# Swapping side chains on a nanobody against a polyketide cyclase family protein

A leucine on a helix near the target's C-terminus stood out at this site, because three side chains from the starting nanobody's CDR3 loop converged on it. The target was an Actinomycetes protein of the polyketide cyclase / dehydrase and lipid transport family, possibly a single domain of it. All structures and outcomes here were computed, so they are plausible estimates and not measurements.

Target sequence: MVDSTWICARPAVVAAIVADPANWRRWWPELDLEADELRGDKGVRWTVRPTASGESGSMEIWLEPAFDGVVLHYFLRVDAAGDRPMQRRRQTRLTHFHRRRAKGTFWALADQLDPSRTARIGAPR

Starting nanobody: QVQLQESGGGLVQPGGSLRLSCAASGFTSNVLYMSWVRQAPGEGREWVSGILPKNGRIDYADSVKGRFTIARDNVKNTLYLLMDSLKSDDTAVYYCAKLYEVSSEDGLEFRWSWGQGTQVTVSS

Co-folded model of the target and the binder:
Amino acid sequence: MVDSTWICARPAVVAAIVADPANWRRWWPELDLEADELRGDKGVRWTVRPTASGESGSMEIWLEPAFDGVVLHYFLRVDAAGDRPMQRRRQTRLTHFHRRRAKGTFWALADQLDPSRTARIGAPR
Amino acid sequence: QVQLQESGGGLVQPGGSLRLSCAASGFTSNVLYMSWVRQAPGEGREWVSGILPKNGRIDYADSVKGRFTIARDNVKNTLYLLMDSLKSDDTAVYYCAKLYEVSSEDGLEFRWSWGQGTQVTVSS
């Protein structure tokens, strides 16, 4: 699955946050993640290690610079282990769950990281 | 909540220098990013420089590279902007802005804190 979110914040700030393992545990507590590549301002790639049900795959955040911010592209692929494909109904359910979580997580980041969103009386807008 | 206060602004001639300071008061928490932002009359905000304290990365806007230096004093909990070779285009209100990681009922959140600003005027 793929999901994209516009974040009006400095690229280096977004990059530092997505590269912090403490955030991965908060965002994806059920995923067993191993970082394959920390790409600085470009984002992070992970291996998703097998779940209890044997499902494994890959995950990526790609940060695309755009205007005064970044577009955060989130990629997740999880496949059944062994020689049998994942049941279609289970695949659809997992895709909906992960898409909803990605939207919630990255919309909250976009809201929190925009400097104009926390302006006080007297602060620039 | 952290409160920020800028100081060190003033009137200076082209080619002159100033040092801006940003003092933090109140209860401190994890600081993820420290920055200077400026706003000229009738214009939008322009990011000037920032520090990522975790790894020490410093970045500057192209318009100030080589003339401005961002620095911090961890003992005094103070952020600085050293401005050299000032030009009329540098005339603006300069704001200190810091991004904090704070505890909330849903876990950790990211929040900005802004100072009130200090005026820098470059004119002959």
């Amino acid at each position: 699955m793929v999901d994209s979110t516009w974040i009006c914040a400095r690229p280096a700030v977004v990059a530092a946050i997505v590269a912090d393992p403490a955030n991965w545990r908060r965002w994806w507590p059920e995923l067993d993640l191993e970082a394959d590549e920390l790409r600085g301002d470009k984002g992070v790639r992970w291996t998703v290690r097998p779940t209890a049900s044997g499902e494994s795959g890959s995950m990526e955040i790609w940060l695309e610079p755009a205007f005064d911010g970044v577009v955060l592209h989130y990629f997740l692929r999880v496949d059944a282990a062994g020689d049998r494909p994942m049941q279609r109904r289970r695949q659809t359910r997992l895709t909906h769950f992960h898409r909803r979580r990605a939207k919630g997580t990255f919309w909250a980041l976009a809201d929190q990281l925009d400097p104009s969103r926390t302006a006080r009386i007297g602060a620039p807008r | 909540q952290v409160q920020l206060q800028e100081s060190g602004g003033g009137l200076v001639q082209p080619g002159g220098s100033l040092r801006l300071s940003c003092a933090a008061s109140g209860f401190t928490s994890n600081v993820l990013y420290m920055s200077w932002v400026r706003q000229a009359p009738g214009e939008g905000r322009e990011w000037v420089s920032g520090i990522l304290p975790k790894n020490g990365r410093i970045d500057y806007a192209d318009s100030v590279k080589g003339r401005f230096t961002i620095a911090r004093d961890n003992v005094k909990n103070t952020l600085y902007l050293l401005m050299d070779s000032l030009k009329s285009d540098d005339t603006a209100v300069y704001y200190c802005a810091k991004l904090y990681e704070v505890s909330s009922e849903d876990g950790l959140e990211f929040r900005w804190s802004w100072g009130q600003g200090t005026q820098v005027t470059v004119s002959s």

Numbering is sequential along each chain and follows no antibody scheme. Residues belong to the nanobody unless assigned to the target. Each step began from the running best, initially the starting design.

## Step 1: Leu52 to His, Glu101 to Tyr, Phe110 to Asn

Predicted affinity decreased sharply with these three swaps. Phe110 had rested against target Ile17, Leu109, Gln112 and Leu113, the leucine on which CDR3 converged. Leu52 had covered target Ala12 and Ala16, and Glu101 had formed a salt bridge with target Arg26. The variant could not be placed reliably, perhaps because it gave up two hydrophobic side chains and a charge pair at once.

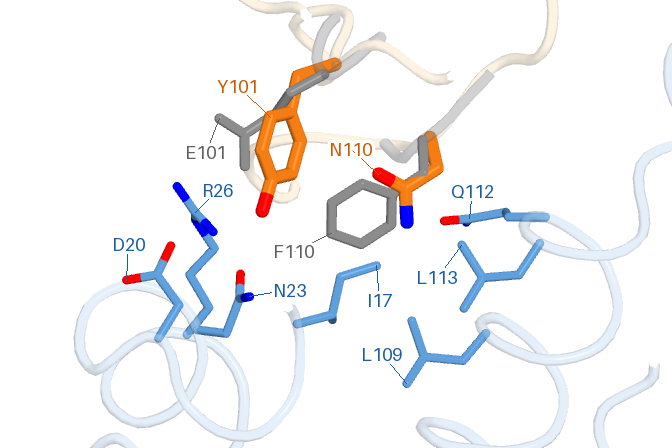
Phe110 to Asn and Glu101 to Tyr on the earlier pose, with old side chains gray, new ones orange and target residues, including Ile17, Arg26 and Leu113, blue. Here and below, any dashes link polar atoms that lie close in one sampled model; only those that persist from model to model count as bonds in the text.

## Step 2: Leu108 to Ile, Glu109 to Asp, Phe110 to Ile

This set underperformed the running best badly in silico. Leu108 had leaned on target Arg26, while Glu109 only grazed target Gln112. Isoleucine kept position 110 hydrophobic but lacked the ring's flat face, which may be one reason no convincing complex emerged.

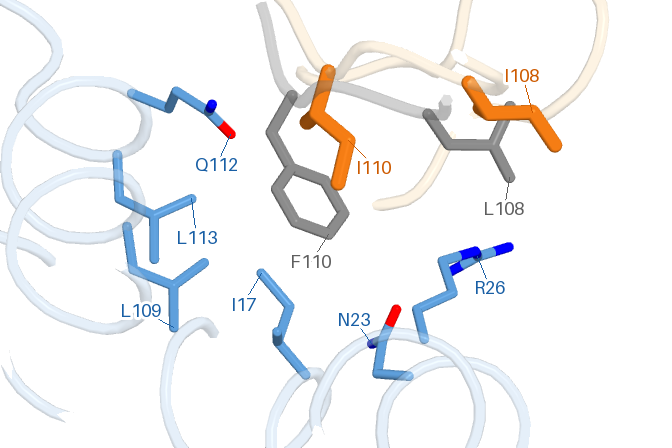
Phe110 to Ile and Leu108 to Ile, overlaid on the earlier pose near target Ile17, Arg26 and Leu113.

## Step 3: Leu99 to Tyr, Phe110 to Arg, Trp112 to Ile

Together these were predicted to destabilize the complex severely. All three original residues had touched target Leu113, and Trp112 had also hydrogen-bonded to its backbone. The new arrangement was uncertain, but isoleucine has no side-chain donor, and arginine presumably brought charge to a greasy patch.

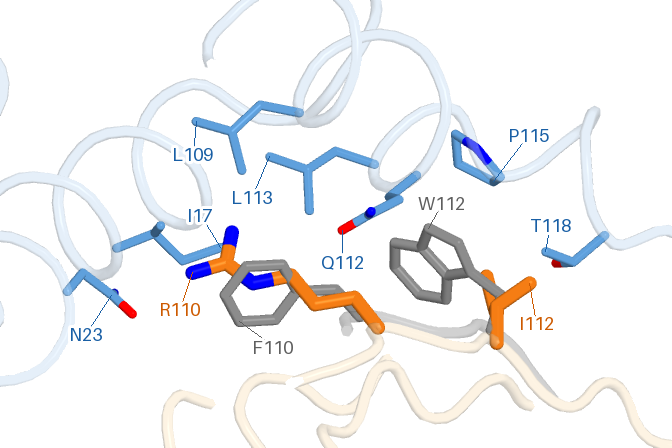
Phe110 to Arg and Trp112 to Ile, superimposed on the earlier pose beside target Leu113 and Pro115.

## Step 4: Tyr33 to Phe, Glu109 to Thr, Phe110 to Gln

Computed binding went far down, leaving no dependable model of the interface. Tyr33, in CDR1, had lain against target Arg10 and Val13. It lost only a hydroxyl, so the polar glutamine at 110 seemed the likelier cause, although neither swap was tested alone.

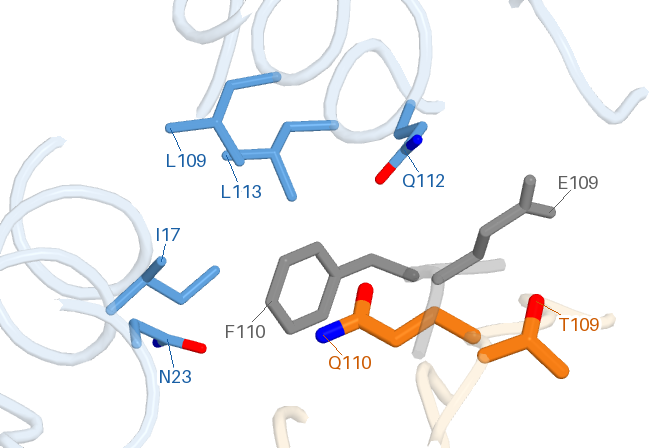
Phe110 to Gln and Glu109 to Thr on the earlier pose, with target Ile17, Gln112 and Leu113.

## Step 5: Leu108 to Asp, Phe110 to Leu, Trp112 to His

The result was a large decrease in predicted affinity. The aromatics at 110 and 112 both shrank, which probably uncovered part of the surface around target Leu113 and Pro115. Aspartate might have paired with target Arg26, but the placement was too doubtful to tell.

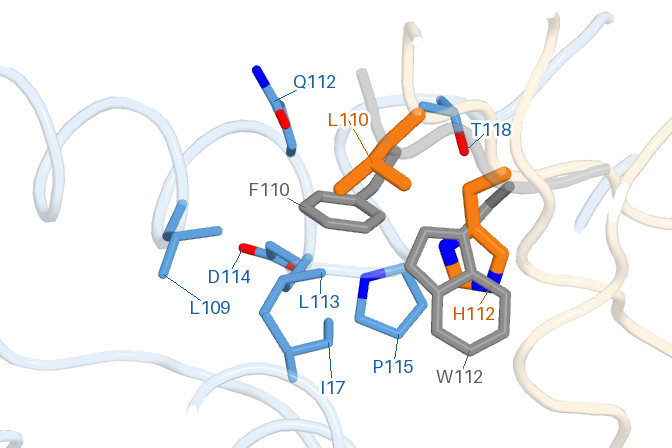
Phe110 to Leu and Trp112 to His, laid over the earlier pose around target Leu113 and Pro115.

## Step 6: Leu99 to Ile, Leu108 to Val, Phe110 to Trp

In silico, this variant underperformed by a wide margin and found no clear position on the target. Every replacement was hydrophobic, which pointed to shape. A bulkier ring at 110 or earlier branching at 99 may have fitted poorly around target Leu113.

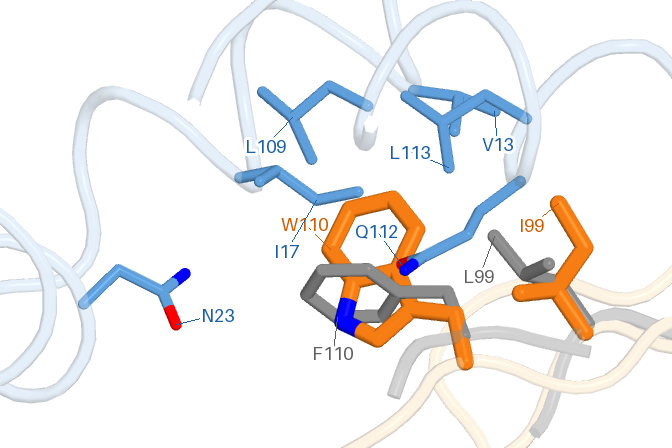
Phe110 to Trp and Leu99 to Ile on the earlier pose, facing target Val13, Ile17 and Leu113.

## Step 7: Ser104 to Thr

Computed binding went up with this single swap, and the variant became the running best. Neither serine nor threonine at this CDR3 position touched the target consistently. Elsewhere, Glu109 settled against target Gln112 and framework Trp114 left target Pro124. These contacts did not readily explain the gain, though threonine may have restrained the loop.

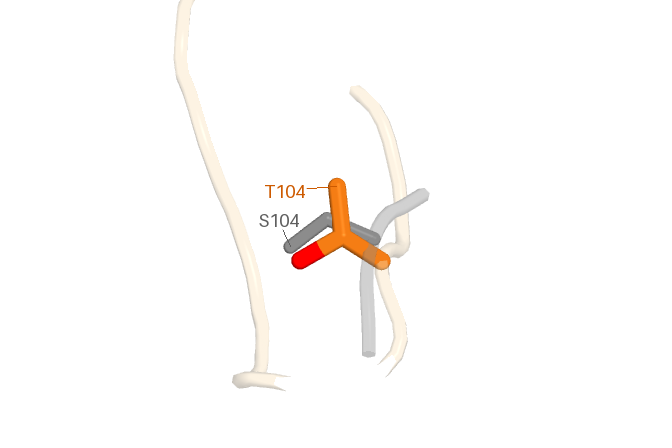
Ser104 to Thr, with no target residue near enough to draw.

## Step 8: Leu32 to Ile, Glu101 to Lys, Leu108 to Val

These swaps were predicted to destabilize the complex. Ile32 in CDR1 still touched target Ile17, and Val108 still touched target Arg26. Lys101, however, replaced the salt bridge to that arginine with a nearby positive charge, making repulsion the simplest reading.

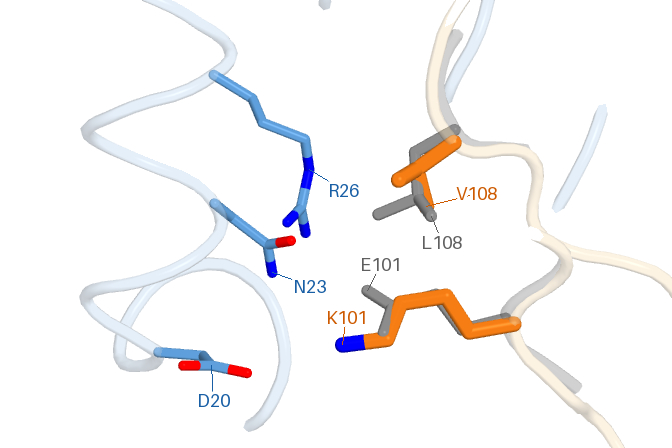
Glu101 to Lys and Leu108 to Val beside target Asp20, Asn23 and Arg26.

## Step 9: Arg57 to Lys

Predicted affinity fell steeply. Lysine kept this CDR2 position's salt bridge to target Asp41, but the nanobody shifted. Leu52 came away from target Ala16, and the bridges from Lys54 to target Asp20 and from Glu101 to target Arg26 both broke. Arginine's longer reach and forked tip may have held an orientation that lysine could not.

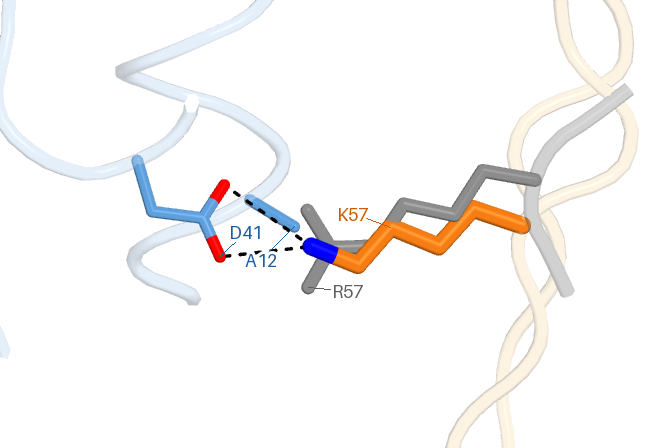
Arg57 to Lys with target Ala12 and Asp41.

## Step 10: Tyr33 to Val, Phe110 to Tyr

The pair sent computed binding down drastically, and no trustworthy pose remained. Valine removed the ring that had met target Arg10 and Val13, while tyrosine added a hydroxyl to the ring facing target Ile17 and Leu109. Either could have been responsible.

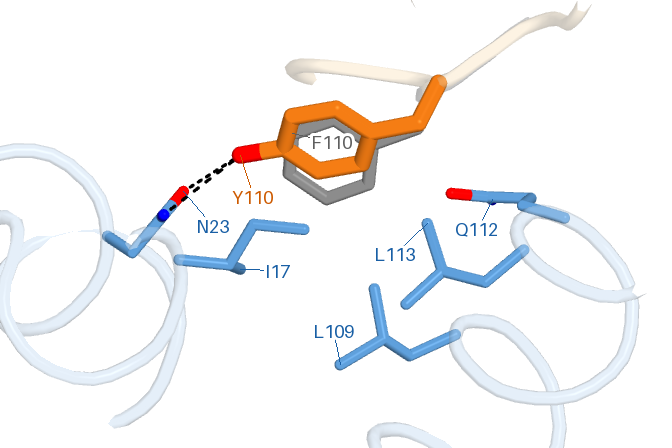
Phe110 to Tyr near target Ile17, Leu109, Gln112 and Leu113.

## Step 11: Tyr100 to Phe, Leu108 to Val

This design outperformed the running best in silico, and both swaps were carried forward. Position 100 made no lasting target contact before or after, and Val108 stayed on target Arg26. Glu109 loosened from target Gln112, and Glu101 came near the like-charged target Asp20, so the contacts left the gain unexplained. The result did suggest that valine had not been the problem in step 8.

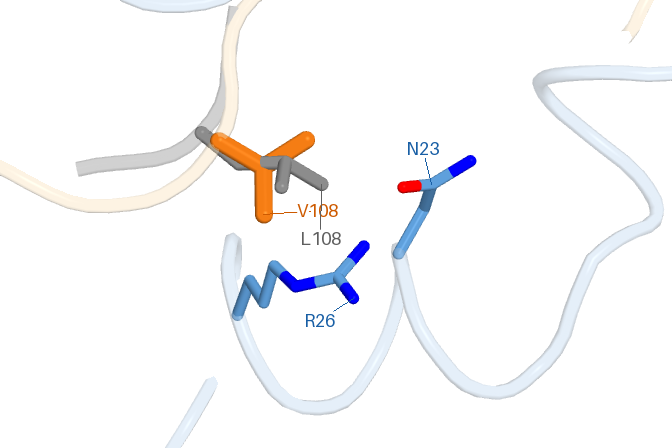
Leu108 to Val next to target Asn23 and Arg26.

## Step 12: Val108 to Gln, Glu109 to Asn, Trp112 to Phe

Strong destabilization was predicted for this combination, whose binding mode was unresolved. Trp112 had been lying against target Pro115 and Thr118 while hydrogen-bonding to the backbone of target Leu113. Phenylalanine lacks the indole NH for that bond, although making position 108 polar may also have cost something.

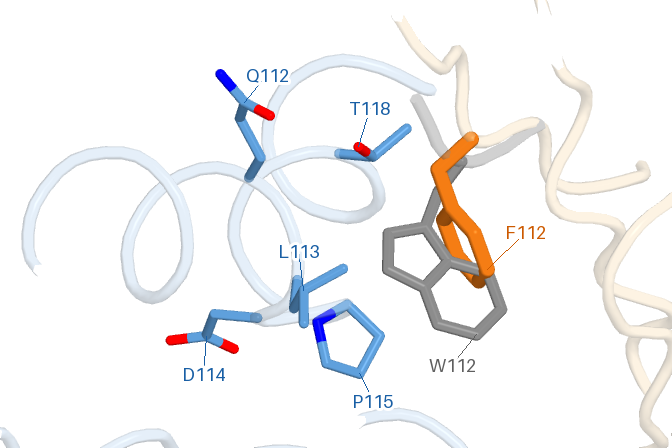
Trp112 to Phe, set on the earlier pose among target Leu113, Pro115 and Thr118.

## Step 13: Glu101 to Lys

Tried alone, the charge reversal decreased predicted affinity. Glutamate had bridged to target Arg26 while sitting near target Asp20, whereas lysine bridged to the aspartate and sat near the arginine. Trp112 gained contact with target Leu113, and Trp114 a hydrogen bond to the backbone of target Pro115, without making up the difference. Pairing with the arginine was apparently worth more in this design.

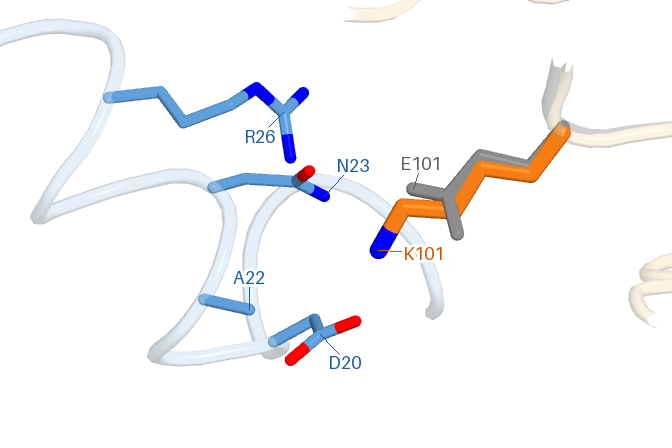
Glu101 to Lys alongside target Asp20, Asn23 and Arg26.

## Step 14: Val102 to Phe, Asp106 to Ile, Gly107 to Thr

Predicted affinity increased, and all three swaps joined the running best. None of these CDR3 positions had held a steady target contact. Now Thr107 and Thr104 both made backbone hydrogen bonds to target Arg26, Ile106 brushed it, and Val108 also reached target Trp27. Phe102 still made no regular contact. The loop seemed to have resettled around the arginine, but no single swap could be credited.

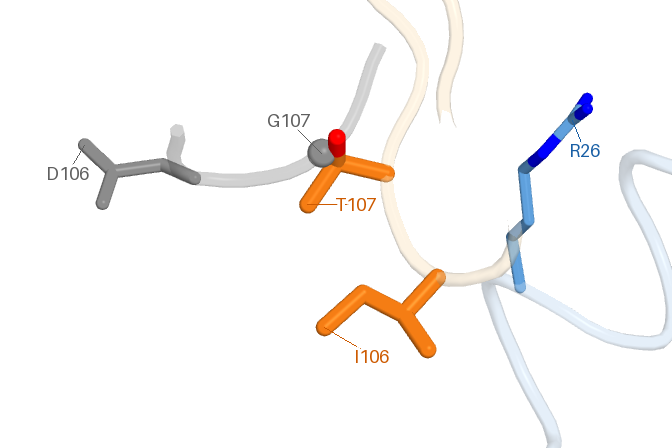
Gly107 to Thr and Asp106 to Ile beside target Arg26.

## Step 15: Glu101 to Asp, Thr107 to Asp, Trp112 to Ile

Computed binding dropped heavily, with no credible complex to inspect. Isoleucine again removed the donor to the backbone of target Leu113. Asp101 retained a negative charge at a position near target Asp20, and Asp107 may have disturbed the loop around target Arg26.

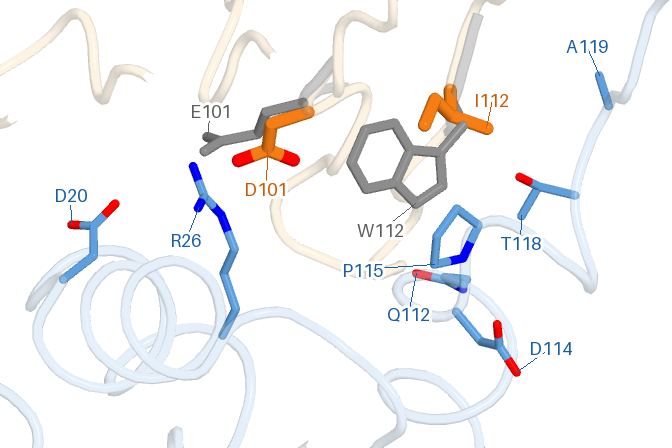
Trp112 to Ile and Glu101 to Asp, overlaid on the earlier pose with target Asp20, Arg26, Pro115 and Thr118.

## Step 16: Leu52 to Asp, Val108 to Ile

The variant greatly underperformed in silico and could not be positioned with confidence. Isoleucine added only one carbon beside target Arg26 and Trp27. Aspartate looked more costly, since target Ala12 and Ala16, which Leu52 had covered, offered no partner for a charge.

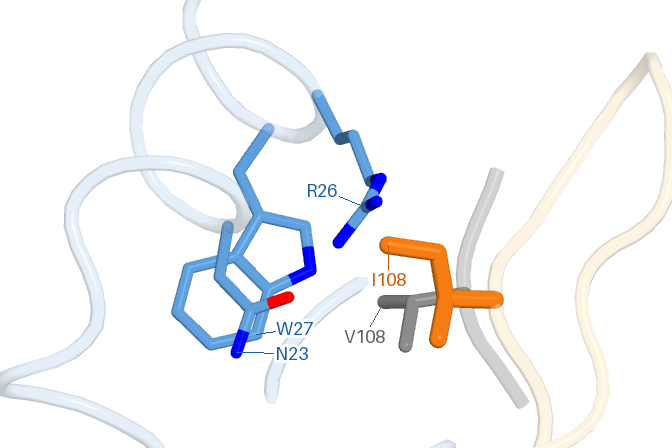
Val108 to Ile on the earlier pose, near target Asn23, Arg26 and Trp27.

## The resulting design and what the target wants

The best design came from step 14 and far outperformed the start in silico. It carried Tyr100 to Phe, Val102 to Phe, Ser104 to Thr, Asp106 to Ile, Gly107 to Thr and Leu108 to Val, all in CDR3.

Final nanobody: QVQLQESGGGLVQPGGSLRLSCAASGFTSNVLYMSWVRQAPGEGREWVSGILPKNGRIDYADSVKGRFTIARDNVKNTLYLLMDSLKSDDTAVYYCAKLFEFSTEITVEFRWSWGQGTQVTVSS

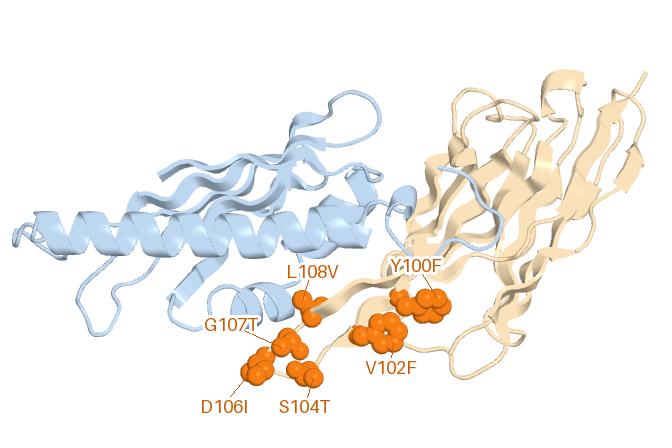
The whole final complex, with the target pale blue, the nanobody pale orange and side chains that differ from the start as orange spheres.

The predictions favored keeping the hydrophobic core around target Leu113: leucine at 99, phenylalanine at 110, and tryptophan at 112 for its broad ring and hydrogen bond. Every variant that changed 110 or 112 fared far worse, though always with other swaps present. Around this core, Leu32, Tyr33 and Leu52 covered the target's nonpolar helix face from Ala12 to Ile17, and framework Arg45, Trp47 and Trp114 added packing.

On the polar side, the predictions favored arginine over lysine at 57, opposite target Asp41, and the best design kept Lys54 paired with target Asp20. Target Arg26 was best served by a loop offering hydrogen bonds from Ser103, Thr104 and Thr107, with a small hydrophobic side chain at 108. Its salt bridge to Glu101 was no longer present in the final model.

The swaps to avoid were lysine at 57 or 101 and, less certainly, a charge at 52 or any reshaping of the core aromatics. The predicted gains came from CDR3 positions that began at the rim of the interface or outside it.